Learning from mutations in a nanobody against LiaR

The target is the transcriptional regulatory protein LiaR, from Burkholderiales.

Target sequence: MLKVYLVEDDPLVAQHVLDTLNEAPGIRCVGHANRLGIARIDLPQCRPDVLLSDLGLPDGDGTELIGELSHAPAIDGVWHPHILVFSVFGDEARVIQAIEAGADGYFLKGCTSEELVRAVEQAARGESPISPAIARHLLKRFREDGFSDTSFRDSGFSEFGGGGGDTGMMDLDEPSRRDHEVSAREHEVLRLVAQGYVSEEIAERLLTTPSAVATAVRNVYRKLQLGQRARATVQAQSRPGWA

Starting nanobody, numbered sequentially along the chain: QVQLVESGGGSVQAGGSLRLSCAASGNILSIYTMGWFRQAPGKEREGVAALFTSIDRAYYADSVKGRFTVSLDNAKNTVYLQMNSLKPEDTALYYCAAGRTFSPALRGVVDAYDYWGQGTQVTVSA

Structure prediction before any mutation:
Amino acid sequence: MLKVYLVEDDPLVAQHVLDTLNEAPGIRCVGHANRLGIARIDLPQCRPDVLLSDLGLPDGDGTELIGELSHAPAIDGVWHPHILVFSVFGDEARVIQAIEAGADGYFLKGCTSEELVRAVEQAARGESPISPAIARHLLKRFREDGFSDTSFRDSGFSEFGGGGGDTGMMDLDEPSRRDHEVSAREHEVLRLVAQGYVSEEIAERLLTTPSAVATAVRNVYRKLQLGQRARATVQAQSRPGWA
Amino acid sequence: QVQLVESGGGSVQAGGSLRLSCAASGNILSIYTMGWFRQAPGKEREGVAALFTSIDRAYYADSVKGRFTVSLDNAKNTVYLQMNSLKPEDTALYYCAAGRTFSPALRGVVDAYDYWGQGTQVTVSA
């Protein structure tokens, strides 16, 4: 039995989601909050398998809760929900922000009941459900805007740049290439998702498994999350002087 | 806006029964929890029963389990509290409450409820 907790302030949307989840075999909604304050209290006690959360809430931004859950120390155990965003906000900035905060999946409202159930089941398996619109945003984020970026790593390349024997040979890492470290396979998976293909269809086209397709999407999410943390760390170190 | 009106209170001897009603009106489509609370003189308001209407599940305080039953009549938008085997310690002012969430952790906590009735008195004599 998959336990789902819903954070949603629109009562009509909430009722539709609750009906959908509770009618699905093997899924049960174990709580609903219409604001972050209630969710923060309920979640440690309910310990759902999946948190299904909106972002626009009356008492704050849902990315705050996502970040708290993603960075919190273990609370009386090892419980950590799979976090699935379910939102009307489909603009690139909101989507990227939520994934960077630690969301495991992002899904736009307006999906069918079957799509919602599938997304919850995917999240519970550790997969990262994704809609075509979200895939298009990720493609824009990882687009080769930095394709012409030729900045070199400043790690002493000119001293031993030709052969360097002190660290093993490594490719020249451009700082801007972290936003473009998506593999060719991962990019192709995103492209097919953006065209509306489901995991089984993508797997057939790429001569792989649906599980490998799911892993590719999850790796893209991880790259966004790691990139954000790396940028935050560098910025903090570059301004260490304080009184 | 939601209005809640309780009825059915009164006096009864120990071992007797009463049925409380709570009629809900207004914008009730967003109500996911109906709760019953009670307050004896000099005590804090305490949760007695809660019904999570979206999943049709009832919860009871330990002191009333097996004696009290909460139910909903959707056609009348009315919640009932059937109270059997009443004891003098059940004497209190009983309140109906409605919440726009269903929160398992806060089902007996007043802060989780957004709308309240005026209360109906239940008196149980020895």
């Amino acid at each position: 039995m998959l336990k789902v907790y819903l954070v949603e302030d629109d009562p009509l949307v909430a009722q539709h989601v609750l009906d959908t989840l509770n009618e699905a075999p093997g899924i049960r909604c174990v709580g609903h909050a219409n604001r972050l304050g209630i969710a923060r209290i309920d979640l440690p006690q309910c310990r759902p398998d999946v948190l299904l959360s909106d972002l626009g809430l009356p008492d704050g931004d849902g990315t705050e809760l996502i970040g708290e859950l993603s960075h919190a120390p273990a609370i009386d155990g090892v419980w950590h929900p799979h976090i699935l965003v379910f939102s009307v906000f489909g603009d690139e900035a909101r989507v990227i922000q939520a994934i960077e905060a630690g969301a495991d999946g992002y899904f736009l409202k307006g999906c069918t009941s079957e799509e919602l159930v599938r997304a919850v089941e995917q999240a519970a398996r550790g997969e990262s459900p994704i809609s075509p619109a979200i895939a298009r945003h990720l493609l824009k984020r990882f687009r080769e805007d930095g394709f012409s970026d030729t900045s070199f790593r400043d790690s002493g390349f000119s001293e031993f740049g030709g052969g360097g024997g002190d660290t093993g040979m490594m490719d020249l890492d451009e700082p801007s290439r972290r936003d473009h470290e998506v593999s060719a396979r991962e990019h192709e998976v995103l492209r097919l998702v953006a065209q509306g293909y489901v995991s089984e269809e993508i797997a057939e086209r790429l001569l792989t498994t649906p599980s490998a397709v799911a892993t590719a999407v999850r790796n893209v999410y991880r790259k966004l999350q790691l990139g954000q943390r790396a940028r935050a760390t560098v910025q903090a170190q570059s301004r260490p002087g304080w009184a | 806006q939601v209005q809640l009106v309780e009825s059915g209170g009164g006096s009864v001897q120990a071992g007797g029964s009463l049925r409380l009603s709570c009629a809900a009106s207004g914008n009730i489509l967003s109500i996911y929890t109906m709760g019953w609370f009670r307050q004896a003189p000099g005590k804090e308001r305490e949760g007695v029963a809660a019904l999570f209407t979206s999943i049709d599940r009832a919860y009871y305080a330990d002191s009333v389990k097996g004696r009290f039953t909460v139910s909903l009549d959707n056609a009348k938008n009315t919640v009932y509290l059937q109270m059997n085997s009443l004891k003098p310690e059940d004497t209190a002012l009983y309140y109906c409450a409605a919440g726009r969430t269903f929160s398992p952790a806060l089902r007996g906590v007043v802060d989780a409820y957004d709308y309240w009735g005026q209360g109906t008195q239940v008196t149980v004599s020895a």

Every structure and every binding outcome described here is the output of a structure prediction model, not a laboratory measurement.

1. What happens when two neighbors in the binder's CDR2 change together, S54V and R57T? The candidate is predicted to bind more tightly than the start, and it becomes the baseline. S54 only grazes the target's N22, whereas V54 settles against the target's L18. Position 57 has no steady target contact before or after. A likely reason is that valine offers L18 a nonpolar partner that serine cannot, though the two mutations arrive together and share the credit.

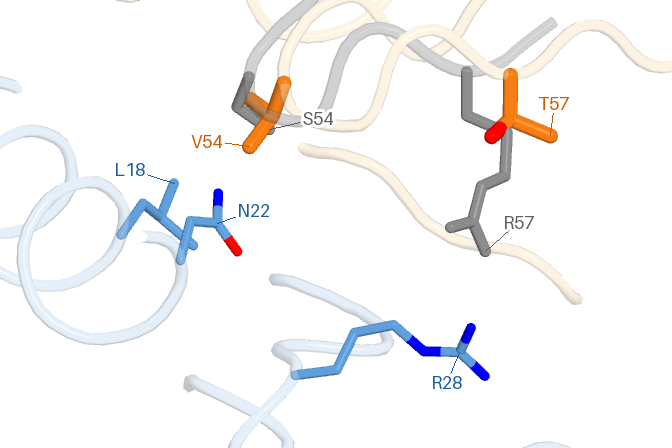
S54V and R57T near target residues L18, N22 and R28, with the old side chains in gray, the new ones in orange and the target's residues in blue. Dashes in these pictures mark polar contacts in a single prediction; only those that persist from model to model count as bonds in the text.

2. Suppose the new V54 becomes a lysine, V54K, while D111N swaps an acid for its amide in CDR3. How does the pair fare? Predicted binding is far weaker, so the baseline stands. K54 has no steady target contact, and the touch on L18 is gone. N111 keeps the backbone hydrogen bond to the target's R35 that D111 makes. Elsewhere Y32 loses a hydrogen bond to Q15 and R100 loses one to H32, while P104, V109 and A112 pick up new contacts that do not make up the difference. Lysine's charge probably suits L18 poorly, but D111N cannot be cleared of blame.

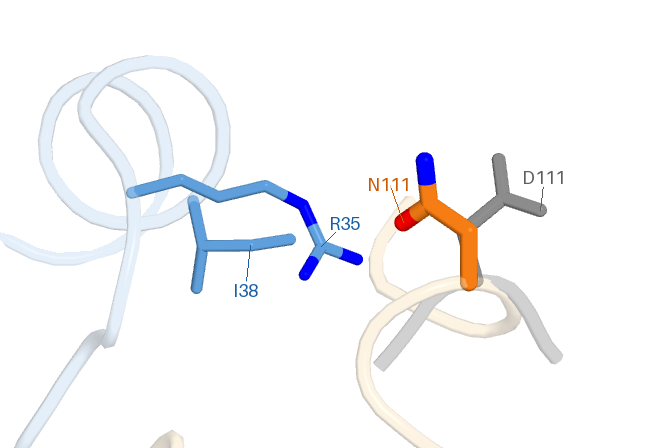
D111N near target residues R35 and I38.

3. Can the middle of CDR3 take more polar side chains, with S103N and L106D? The calculation strongly disfavors this candidate, and the baseline is kept. In the baseline, the side chain of S103 hydrogen-bonds to the target's D42, and L106 rests against I38 and I41. The model finds no reliable placement for the candidate, so its new contacts cannot be read. An acid in place of L106 would put charge against two greasy isoleucines, which may be part of the trouble; the share due to S103N is unknown.

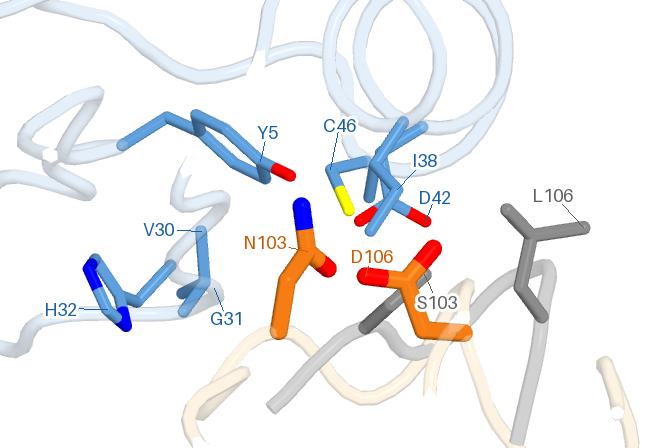
S103N and L106D laid onto the earlier design's pose, near target residues Y5, V30, G31, H32, I38, D42 and C46.

4. What if two adjacent CDR3 residues are trimmed, T101S and F102L? The candidate is expected to be a weaker binder, and the baseline does not move. T101 touches the target's H32, A33 and N34; S101 instead forms hydrogen bonds with N34. F102 lies across C29, V30, G31 and H32, while L102 reaches only G31 and H32, though its backbone bond to H32 survives. Both new side chains are smaller, so lost contact area is a reasonable suspect, without showing which mutation costs more.

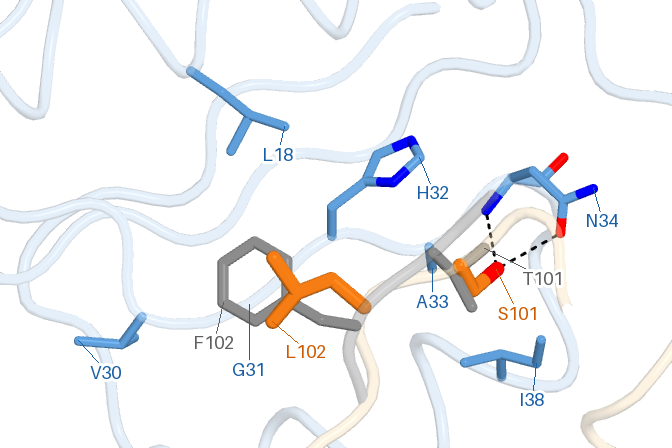
T101S and F102L near target residues L18, V30, G31, H32, A33, N34 and I38.

5. Would two lysines serve in place of two aromatic residues, Y32K in CDR1 and F102K in CDR3? This is a far poorer predicted binder, and the baseline holds. Y32 normally hydrogen-bonds to Q15 through its side chain and lies against Q15, L18 and H32; F102 covers the stretch from C29 to H32. No dependable pose emerges for the candidate. Losing two aromatic rings at once plausibly strips away much of the contact, but the pair cannot be split.

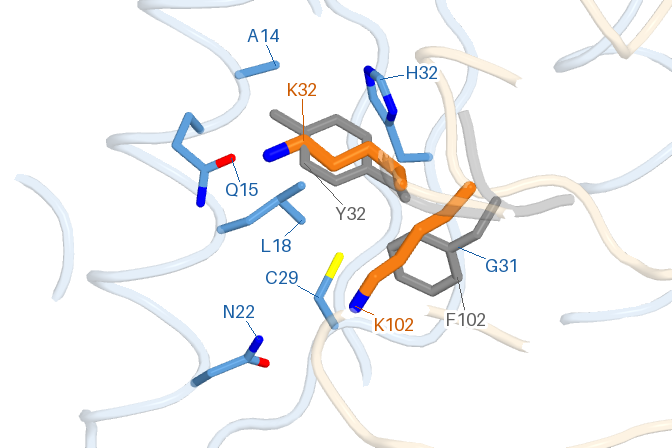
Y32K and F102K laid onto the earlier design's pose, near target residues A14, Q15, L18, N22, C29, G31 and H32.

6. How much does the side chain at position 102 matter if F102G removes it, while D114E lengthens an acid later in CDR3? Predicted binding drops a long way, and the baseline remains. F102 has its broad contact with C29, V30, G31 and H32 to lose, whereas D114 merely grazes N34. Glycine has no side chain to cover those residues, which probably hurts, yet the model gives no trustworthy pose and D114E changes at the same time.

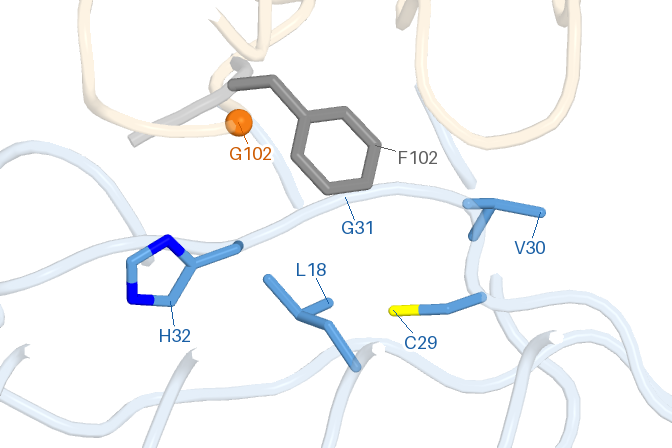
F102G near target residues L18, C29, V30, G31 and H32.

7. Could one large nonpolar residue stand in for another, with F102M and L106F? The candidate comes out about level with the baseline, which therefore stays. M102 still touches C29, G31 and H32 and keeps the backbone bond to H32, though it leaves V30. F106 meets the same I38 and I41 as L106 does. Y32 loses a hydrogen bond to Q15, and A105 loses its contact with Q45. Similar size and greasiness may explain why so little changes overall.

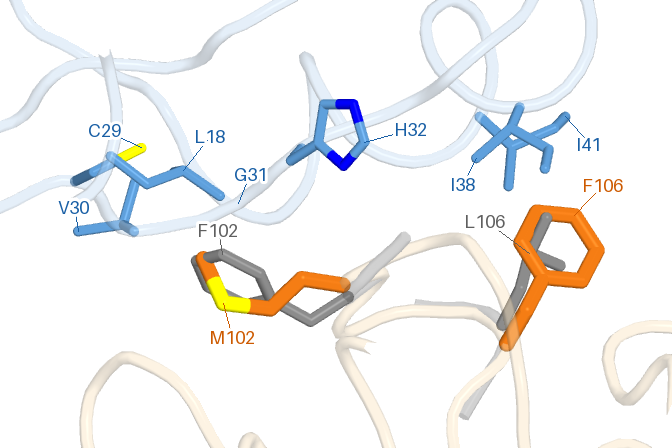
F102M and L106F near target residues L18, C29, V30, G31, H32, I38 and I41.

8. What follows from returning position 54 to serine, V54S, while A112L enlarges a small CDR3 residue? The result is disfavored by a wide margin, and the baseline is unchanged. V54 has its contact with L18, and A112 only brushes R35 and I38. Serine is smaller and more polar than valine, which fits a lost contact with L18. That is a thin explanation for so large a fall, though, and without a firm pose the part played by A112L stays open.

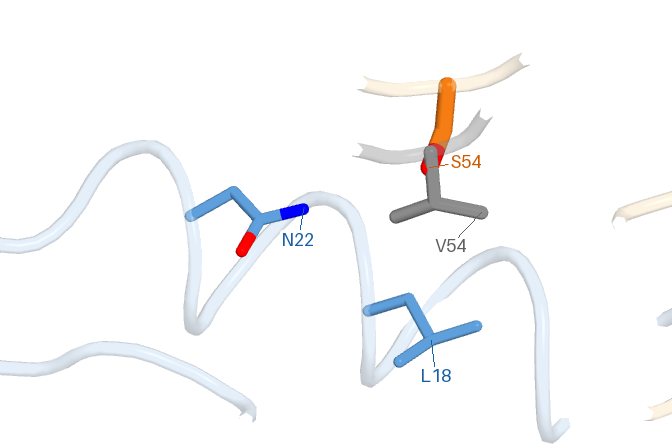
V54S laid onto the earlier design's pose, near target residues L18 and N22.

9. If position 54 wants a nonpolar side chain, will methionine do, in V54M paired with F102L? The calculation rates this candidate far below the baseline, which stays put. V54 touches L18, and F102 spans C29 to H32. Methionine is nonpolar too, so polarity alone does not account for the result at position 54. The smaller L102 may cover less of the target, but the model offers no reliable pose, and the contacts leave the size of the drop unexplained.

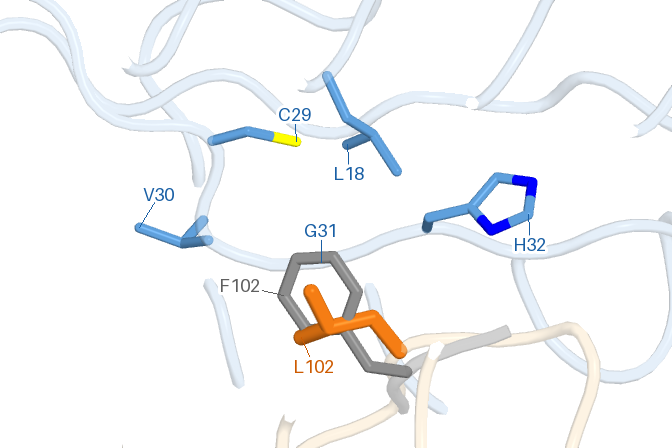
F102L near target residues L18, C29, V30, G31 and H32.

10. How does F102L fare beside P104S, which replaces a CDR3 proline? Much weaker binding is predicted, and the baseline carries on. P104 sits against the target's C46, two positions along from F102 and its contacts with C29 through H32. Serine is more polar than proline and may be a poorer neighbor for C46. Since no settled pose is found and both residues change, that remains a guess.

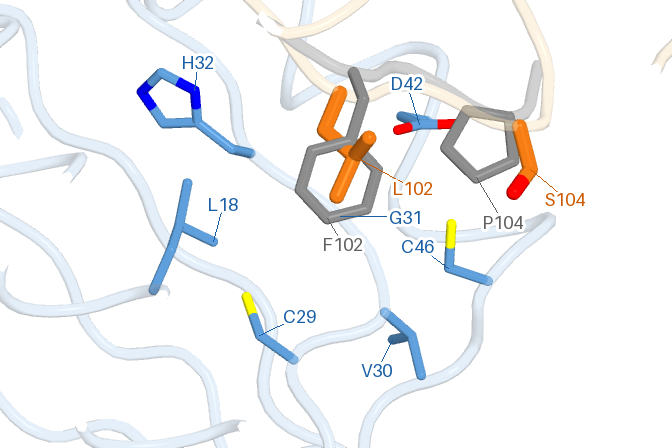
F102L and P104S near target residues L18, C29, V30, G31, H32, D42 and C46.

11. Do smaller, uncharged residues work at the two aromatic positions, with Y32N and F102V? This candidate is expected to be a far weaker binder, leaving the baseline in place. Y32 gives up its side chain's place beside Q15, L18 and H32, and F102 its cover over C29 to H32. Neither asparagine nor valine carries an aromatic ring, and both are smaller, which likely reduces contact. The model commits to no pose that would show what replaces it.

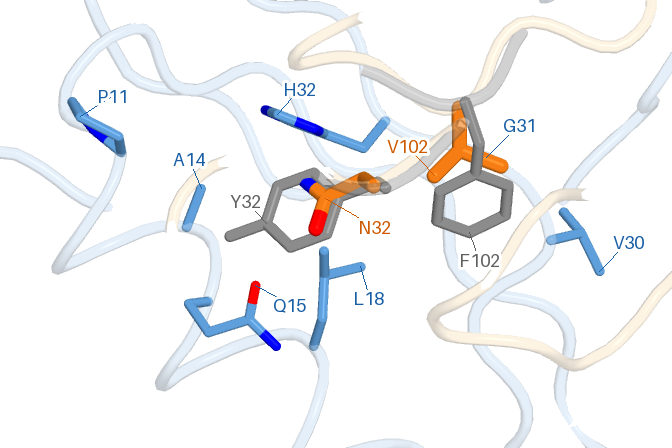
Y32N and F102V near target residues P11, A14, Q15, L18, V30, G31 and H32.

12. Threonine keeps serine's hydroxyl, so is S103T harmless when joined by D114V? Not by this prediction: the candidate is a far poorer binder, and the baseline survives. S103 hydrogen-bonds to D42, while D114 barely meets N34. Threonine is bulkier than serine and may fit less well, but with no confident placement and a second mutation present, the contacts do not settle the cause.

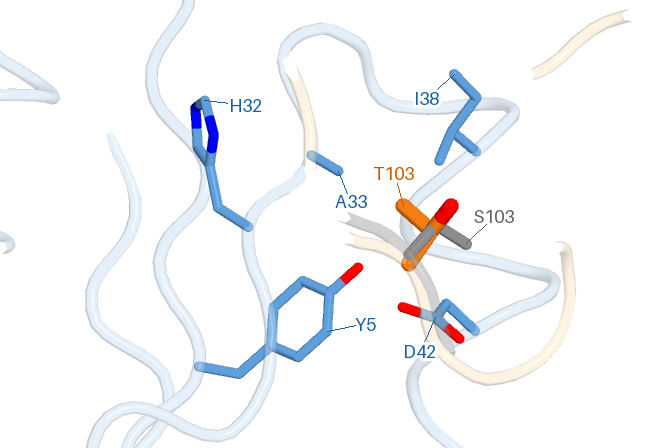
S103T near target residues Y5, H32, A33, I38 and D42.

13. What can come of changing two residues that have no steady target contact, L29S in CDR1 and G108Y in CDR3? Predicted binding is stronger, and this candidate becomes the new baseline. S29 only just reaches the target's Q15, and Y108 still has no steady contact. The contacts do not explain the gain, nor do they say which mutation brings it.

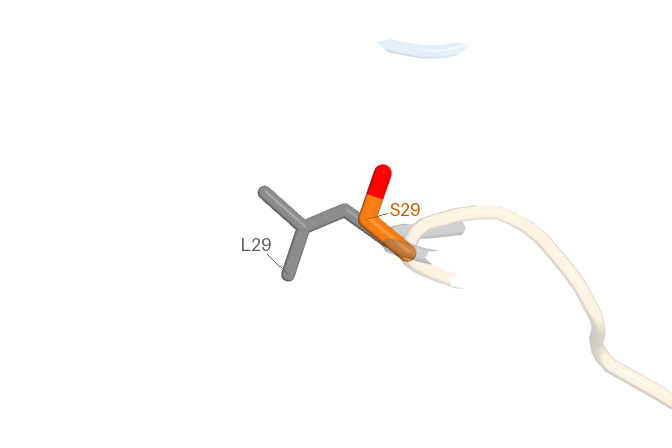
L29S, with no target residue close enough to be drawn.

14. Would more polar side chains help in CDR3, with T101Q and A105S? The candidate is predicted to bind more weakly, so the baseline stays. Q101 keeps H32 and gains a side-chain hydrogen bond to the backbone of N34, but no longer rests on A33. S105 retains the backbone bond to D42 and adds side-chain bonds to I41 and D42, while losing Q45. The added hydrogen bonds evidently do not offset the other changes, perhaps because polar groups pay a price for leaving water.

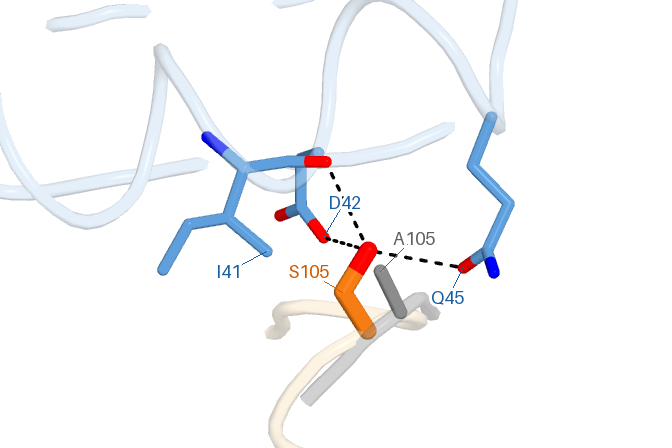
A105S near target residues I41, D42 and Q45.

15. And if CDR3 turns greasier instead, with T101V and A112L? The calculation favors this candidate, which becomes the baseline. V101 keeps H32, A33 and N34 and adds I38; L112, where alanine has no steady contact, now meets I38 as well. T57, itself unchanged here, gains a hydrogen bond to the target's R28. Two nonpolar side chains meeting a nonpolar isoleucine is a sensible reason, with the credit shared between them.

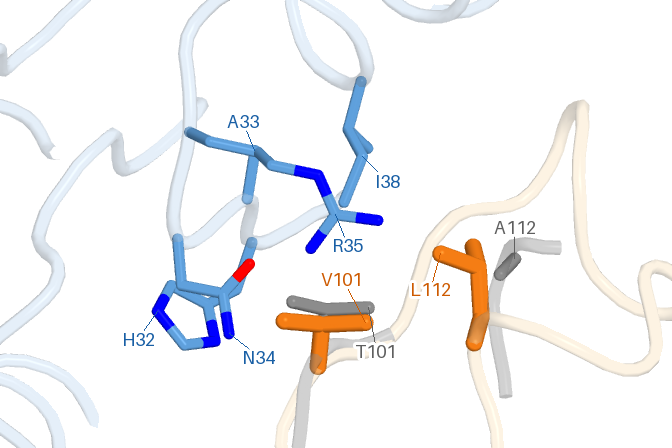
T101V and A112L near target residues H32, A33, N34, R35 and I38.

The overall best is this last candidate, which carries L29S, S54V, R57T, T101V, G108Y and A112L and is predicted to bind far more tightly than the start.

Best design: QVQLVESGGGSVQAGGSLRLSCAASGNISSIYTMGWFRQAPGKEREGVAALFTVIDTAYYADSVKGRFTVSLDNAKNTVYLQMNSLKPEDTALYYCAAGRVFSPALRYVVDLYDYWGQGTQVTVSA

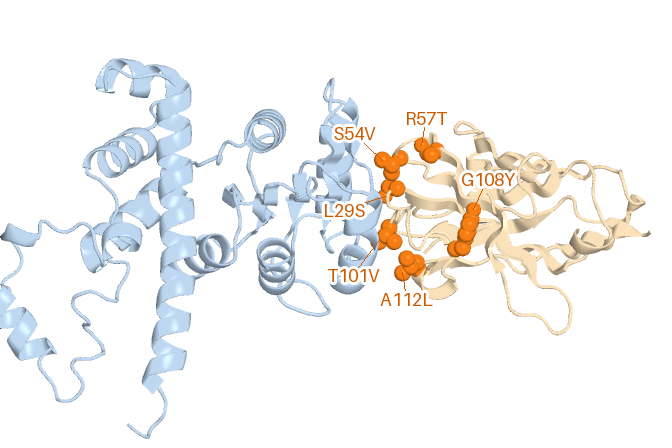
The whole final complex, with the target in pale blue, the binder in pale orange and the side chains that differ from the start as orange spheres.

What does this target want from a binder? The predictions favor a mostly nonpolar CDR3 surface with a few well-placed hydrogen bonds. Position 102 carries much of it, lying over C29 to H32: keep phenylalanine, with methionine a possible substitute, and avoid glycine, lysine, valine and probably leucine, though each was tried with a partner. Position 101 favors valine over threonine, serine or glutamine, and 106 suits leucine or phenylalanine beside I38 and I41, while aspartate looks risky. Leucine at 112 seems useful alongside V101, but it also appears in a failed pair with V54S, so its value may depend on its company.

Y32 is best left as the aromatic neighbor of Q15, L18 and H32. Valine is the safest choice at 54, against L18; lysine, serine and methionine all sit in much weaker candidates. S103, beside D42, and P104, beside C46, are also better kept, and so is A105, whose backbone bonds to D42, although no mutation at these three was tested alone. The gain from L29S and G108Y remains unexplained, a reminder that contacts tell only part of the story.